# Substitutions in a minibinder against a NIPSNAP domain-containing protein

Target, a NIPSNAP domain-containing protein: MEMIFDHRTYTVKAGTIKKQFELYEEHGWDVQTRHLGQPIVYAGTEVGNVNTYVHIWAYADITDRARKRASMQADPGWQKYLQVSAEAGYLIAQENKILVSVPFYTPPAEFKVLDDA

Starting minibinder: SEWEALARSPAAQRFARRALREARARPDGMDELIRILAGQVERNENGQFPDPTDLAILRYLLRQR

A model of the two together, with the target as the first chain:
């Protein structure tokens, strides 16, 4: 079964990455994860263009993505986040890529750092 | 616009055809997906960063009605 990943890269105005994370944590994280589930990745760029961050969301198919995003966009909490984000103006660019799973890959049920068992 | 051009790209059109197959596999799936995507395109709250995937799928499905 081909899963879909929505890979999103966000660019912030220089010097505002911490403010963006604080704003998202306060207004966006709980509501977004309530509707979309836990992301596969949510990470700031530590080396490279440090004014970017990446998050990746998994969906079973195109309909699943559409339904979950519609549910989120109808939530007043998400609408509030979008409003405060637009007013703050930290986000200056967004790129998304739609990825499909390859036949040899199954996402792990739980991500963990390998140890030597 | 640039996002409309991306929505018309061959890759976006191929992905829209997959969306059509999903929609046709379910009762009322065409109407449901069109309604959802029309709402998402209209509610593009971030204005600056539209989602060409939603637009590509929406336009493709509307032409298949």
């Amino acid at each position: 079964m081909e899963m879909i990943f929505d890979h999103r890269t966000y660019t912030v105005k220089a010097g505002t990455i911490k403010k963006q994370f604080e704003l998202y944590e306060e207004h966006g994280w709980d509501v977004q994860t309530r509707h979309l589930g836990q992301p596969i990745v949510y990470a700031g760029t530590e080396v490279g263009n440090v004014n970017t961050y990446v998050h990746i969301w998994a969906y079973a198919d195109i309909t699943d993505r559409a339904r979950k995003r519609a549910s989120m966009q109808a939530d007043p909490g998400w609408q509030k986040y979008l409003q405060v984000s637009a007013e703050a103006g930290y986000l200056i660019a967004q790129e998304n890529k739609i990825l499909v799973s390859v036949p040899f890959y199954t996402p792990p049920a739980e991500f963990k750092v390998l140890d030597d068992a | 616009s640039e996002w409309e051009a991306l929505a018309r790209s061959p890759a976006a059109q191929r992905f829209a055809r997959r969306a059509l197959r999903e929609a046709r596999a379910r009762p009322d799936g065409m109407d449901e997906l069109i309604r959802i995507l029309a709402g998402q395109v209209e509610r593009n709250e971030n204005g600056q960063f539209p989602d060409p995937t939603d637009l590509a799928i929406l336009r493709y499905l509307l032409r298949q009605r």

All structures and outcomes were computed, not measured, with each effect judged by comparing predicted interfaces.

## Round 1: A11R

A11R gave a predicted gain over the starting design and became the current lead. Neither alanine nor arginine at this site in the binder's second helix kept a steady contact with the target, so the contacts did not explain the gain.

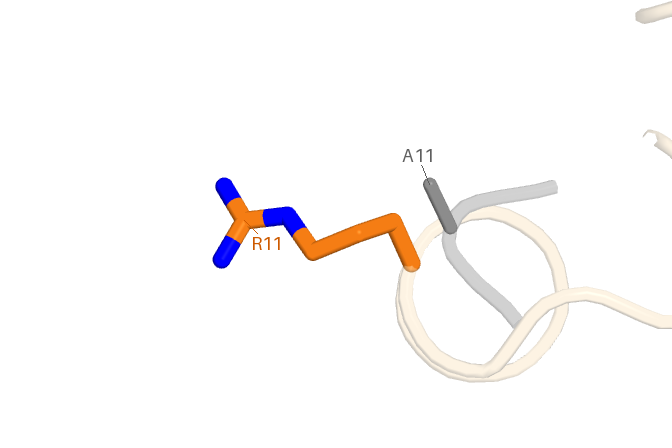
A11R, with the old side chain gray and the new one orange; target residues, blue in other close-ups, are too distant to be drawn. The close-ups each come from a single predicted structure, whose polar contacts are dashed; the description keeps to bonds found in a majority of the models.

## Round 2: A19V/R65A

With A19V/R65A, the modelled interface deteriorated sharply. Binder Ala19 had rested against target Ile62, while the binder's terminal Arg65 had no regular partner on the target. The variant could not be placed with confidence, leaving the role of each substitution unclear.

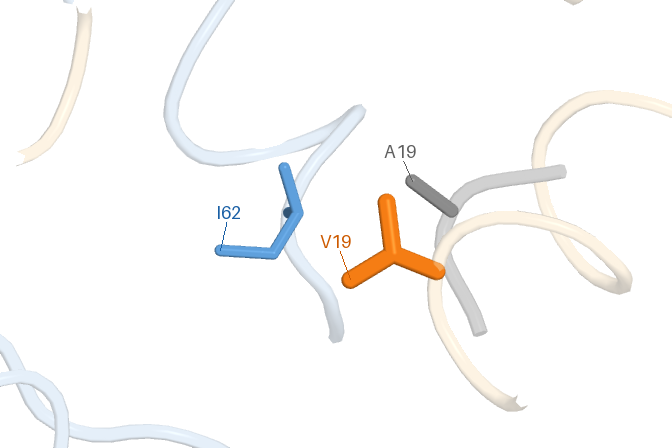
A19V beside target Ile62.

## Round 3: E22S

E22S caused a large predicted loss. Binder Glu22, in helix 2, had packed against target Asp61 and Ile62 and hydrogen-bonded to the backbone of Ile62 and Thr63, as well as to the Thr63 side chain. No reliable binding position emerged with serine, which was probably too short to maintain that network.

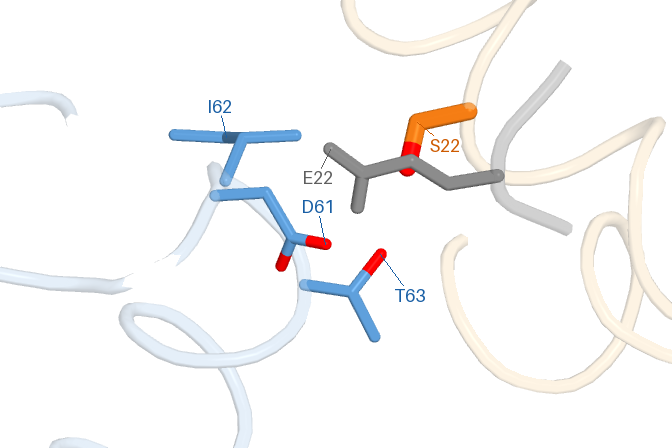
E22S with target Asp61, Ile62 and Thr63.

## Round 4: R24A

Computed binding went down steeply with R24A. Binder position 24, also in helix 2, made no lasting target contact before or after. Arginine may have supported the binder's own fold, but the interface contacts offered no explanation.

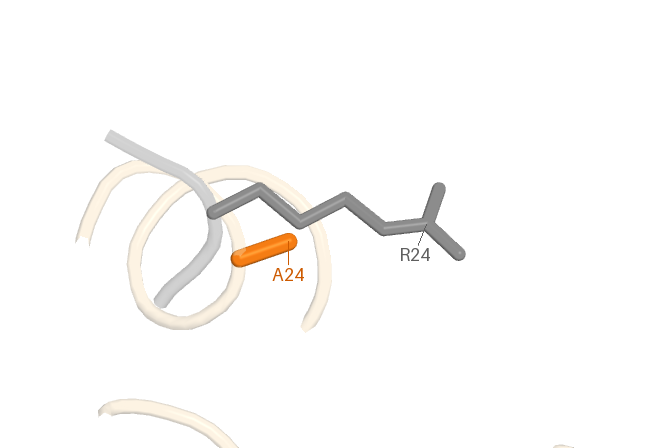
R24A, with no target residue near enough to be drawn.

## Round 5: A19V/T53I

A19V/T53I was expected to hurt binding badly. Binder Val19 still touched target Ile62, and Ile53, in helix 4, reached target Asn96 and Lys97 in addition to threonine's partner, Ile98. Binder Asp51 gained a salt bridge to target Arg8. Around target Ile62, binder Ile57 came into contact while Arg18 lost its packing. The added contacts evidently did not make a better interface, though this pair alone could not show which substitution was responsible.

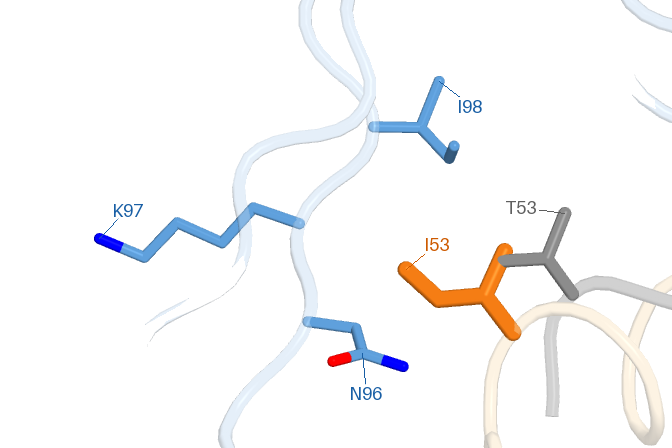
T53I with target Asn96, Lys97 and Ile98.

## Round 6: R24A/T53I

R24A/T53I produced a large predicted loss. Binder Ile53 stayed on target Ile98, and Ala24 had no steady partner. Binder Gln40 gained packing on target Ala70 and binder Asp51 paired with target Arg8, but binder Glu22 lost its hold on target Asp61 and Thr63. Since R24A had been very costly alone, it may have accounted for this result.

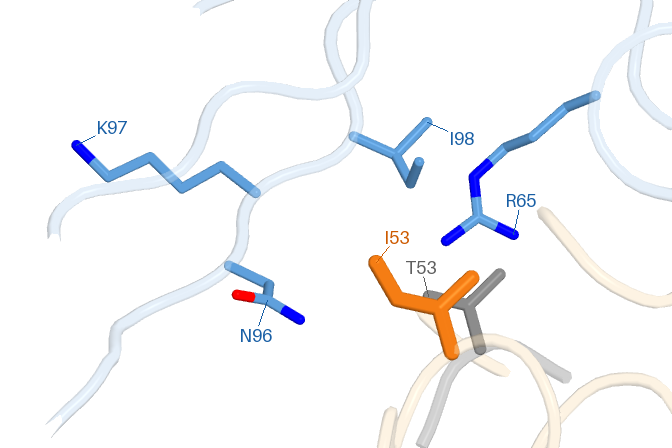
T53I among target Arg65, Asn96, Lys97 and Ile98.

## Round 7: E22P/T53L

The modelled interface deteriorated greatly under E22P/T53L. No dependable arrangement of the complex was found, so leucine's fit against target Ile98 could not be judged. Proline lacks the carboxylate that binder Glu22 used at target Ile62 and Thr63, and it tends to disrupt helices, making it a plausible but unproven cause.

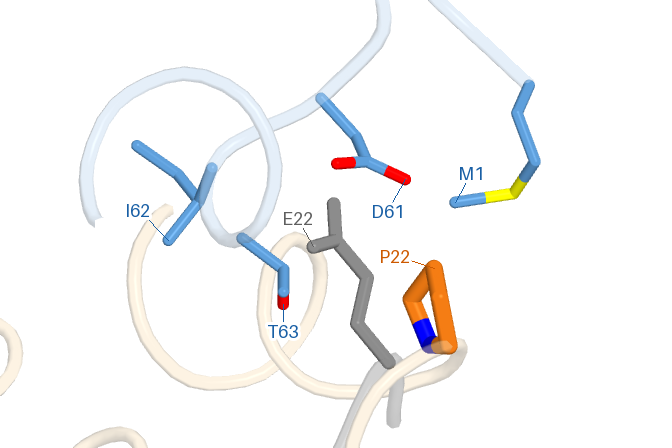
E22P with target Met1, Asp61, Ile62 and Thr63.

## Round 8: R43E

R43E lowered computed binding, so the current lead still carried only A11R. Arg43, in binder helix 3, had lain against target Gln73, whereas glutamate only grazed it. The shorter reach probably mattered, although the reversed charge may also have contributed.

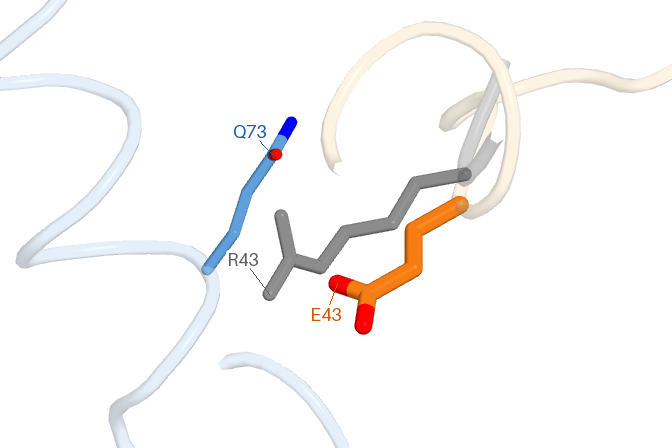
R43E beside target Gln73.

## Round 9: G47S/T53I

With G47S/T53I the modelled interface improved, and both substitutions joined the current lead. Binder loop position 47 had no steady target contact as glycine or serine. Ile53 kept threonine's contact with target Ile98, now pairing hydrophobic side chains, and binder Gln40 gained packing against target Ala70 and Gln73.

Neither substitution was tested alone, so the credit could not be divided. The result did suggest that T53I's partners had driven the losses in rounds 5 and 6.

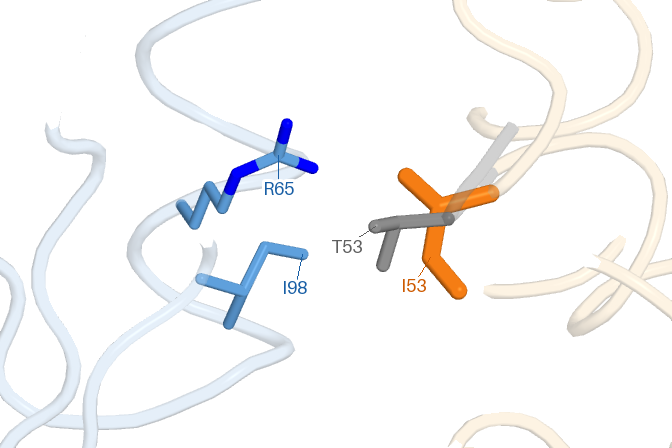
T53I with target Arg65 and Ile98.

## Round 10: R26P/F49Y

A large predicted loss followed R26P/F49Y. Binder Arg26 had sat near the like-charged target Arg67, and binder Phe49 had lain across target Leu91, Ile92, Ala93 and Gln94. The variant's placement was too uncertain to read new contacts. Proline may have distorted its loop, or tyrosine's hydroxyl may have suited the largely nonpolar patch poorly.

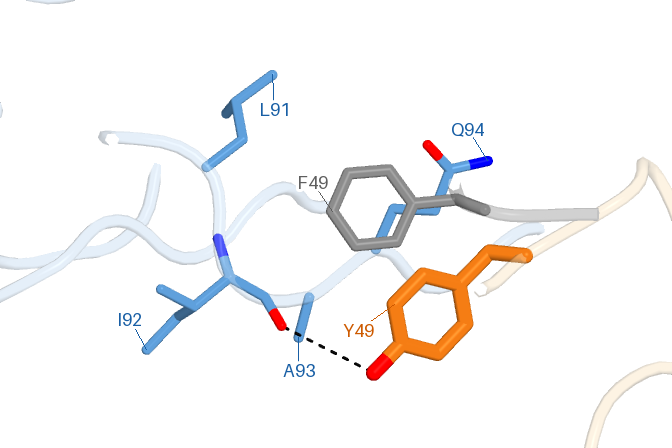
F49Y with target Leu91, Ile92, Ala93 and Gln94.

## Round 11: A19V

On its own, A19V sent computed binding far down. Valine touched target Ile62 as alanine had, but binder Arg18 lost its packing there, and binder Glu22 lost both its hydrogen bond to that residue's backbone and its packing on target Asp61. New contacts from binder Phe15, Leu33 and Ile53, to target Val100, Ile62 and Asn96 respectively, did not compensate.

The branched valine probably crowded a close fit around target Ile62, which would also be consistent with rounds 2 and 5.

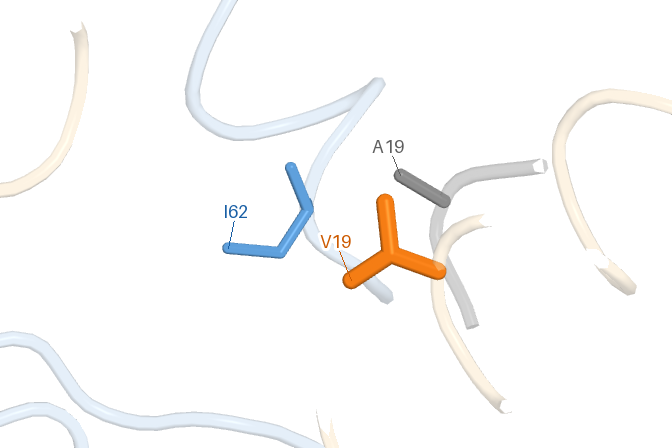
A19V next to target Ile62.

## Round 12: Q40L/A56F

Q40L/A56F was expected to help binding, and the pair was carried into the current lead. In binder helix 3, Gln40 had touched target Ala70 and Gln73, whereas Leu40 settled against target Ala66, Arg69 and Ala70. Alanine methyl groups and the hydrocarbon stem of an arginine make a plausible seat for leucine. Binder position 56 formed no regular target contact either way, but an indirect contribution from phenylalanine could not be excluded.

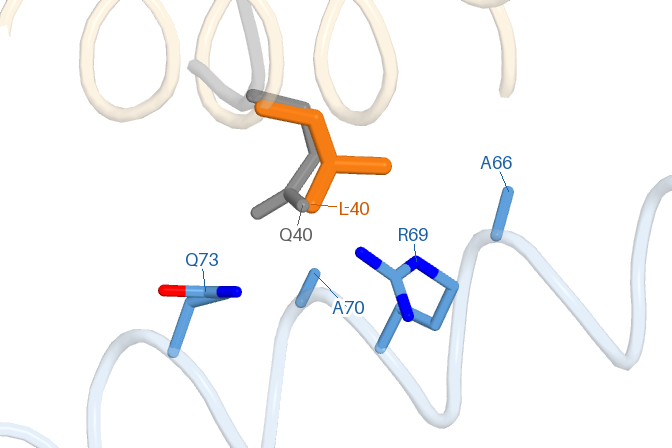
Q40L with target Ala66, Arg69, Ala70 and Gln73.

## Round 13: E22R/L40F

E22R/L40F made the modelled interface deteriorate severely. Binder Arg22 formed a salt bridge with target Asp61, replacing a like-charge pairing, but gave up glutamate's hydrogen bonds to target Ile62 and Thr63. Binder Arg18 also lost its packing on target Ile62 and its bond to the backbone of target Glu2.

Binder Phe40 kept leucine's partners and added target Gln73. The lost hydrogen bonds probably outweighed the better charge match, though phenylalanine's bulk may have shared the blame.

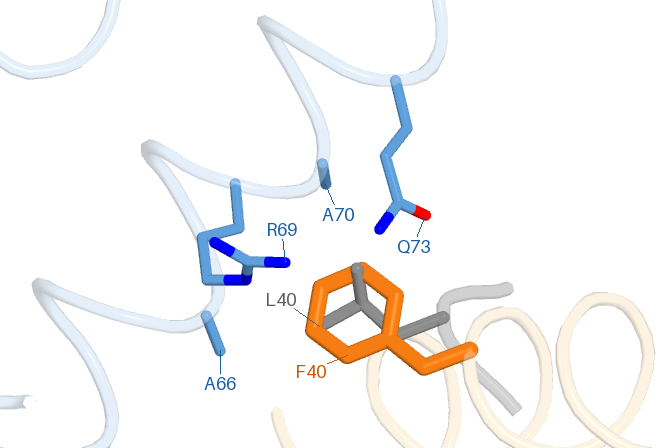
L40F with target Ala66, Arg69, Ala70 and Gln73.

## Round 14: R26Y/I57T

R26Y/I57T led to a predicted loss. Binder Tyr26 removed the positive charge near target Arg67 but found no steady partner, and binder Thr57 lost isoleucine's faint touch on target Ile62. Binder Phe15 also came away from target Ile4, while binder Asp51 gained a hydrogen bond to target Asn96. Weaker hydrophobic packing may have cost more than any relief of repulsion returned.

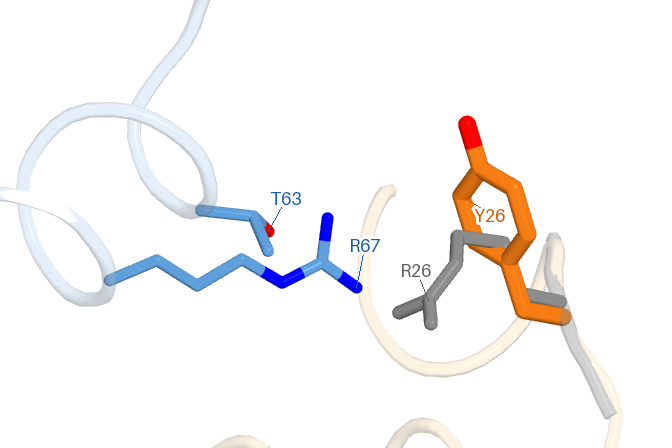
R26Y with target Thr63 and Arg67.

## Round 15: E22Y/R26I

Computed binding dropped heavily with E22Y/R26I. Binder Tyr22 leaned on target Asp61 but made none of glutamate's hydrogen bonds, and binder Arg18 again slipped off target Ile62. Binder Ile26 removed the like charge near target Arg67 without establishing a contact. The pattern pointed to position 22, although the substitutions were not separated.

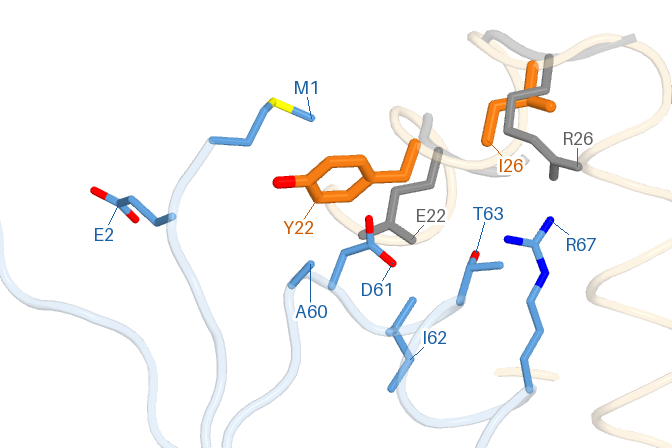
E22Y/R26I with nearby target residues, including Asp61, Ile62, Thr63 and Arg67.

## Round 16: E22S/L40Q

E22S/L40Q was expected to hurt binding greatly and was not kept. Binder Ser22 hydrogen-bonded to target Asp61 in place of Ile62 and Thr63, and binder Arg18 lost its packing on target Ile62. Of leucine's target partners, binder Gln40 retained only Ala70. E22S had caused a large predicted loss alone in round 3, so it probably explained much of this one.

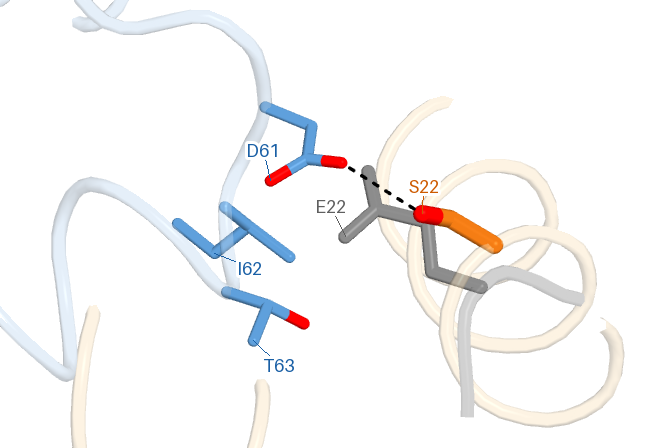
E22S beside target Asp61, Ile62 and Thr63.

## The final design: A11R/Q40L/G47S/T53I/A56F

The best design was the lead from round 12, which showed a large predicted gain over the start and had a confidently modelled interface.

Final sequence: SEWEALARSPRAQRFARRALREARARPDGMDELIRILAGLVERNENSQFPDPIDLFILRYLLRQR

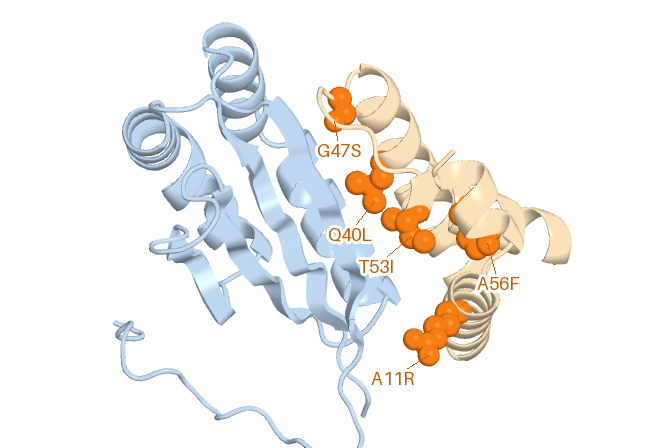
The whole final complex, with the target pale blue, the binder pale orange and side chains that differ from the start as orange spheres.

## What this target wants from a binder

The predictions favored a close fit around target Ile62, supplied by binder Phe15, Arg18, Ala19 and Glu22. Position 19 did best with a small side chain. Position 22 did best with glutamate, apparently because its hydrogen bonds to target Ile62 and Thr63 outweighed the nearby negative charge of target Asp61.

Along the target helix, the favored design placed aliphatic binder residues Ile36 and Leu40 around target Ala66, and the long binder Arg43 against target Gln73. On the target's strands and adjoining loop, aromatic binder Phe49 covered Leu91 through Gln94, and hydrophobic binder Ile53 met Ile98. Acidic binder Glu32 and Asp54, never varied, formed salt bridges with target Arg67 and Arg65, respectively. Binder Leu40 and Ile53 were favored together with Phe56 and Ser47, which, like Arg11, made no steady target contact.

In the binder, the predictions argued against valine at 19, alanine at 24, glutamate at 43 and every tested replacement of Glu22. Changes at 26, 49 and 57 were also disfavored, though only tested in pairs. Above all, they disfavored trading the packing and hydrogen bonds around target Ile62 and Thr63 for new contacts elsewhere.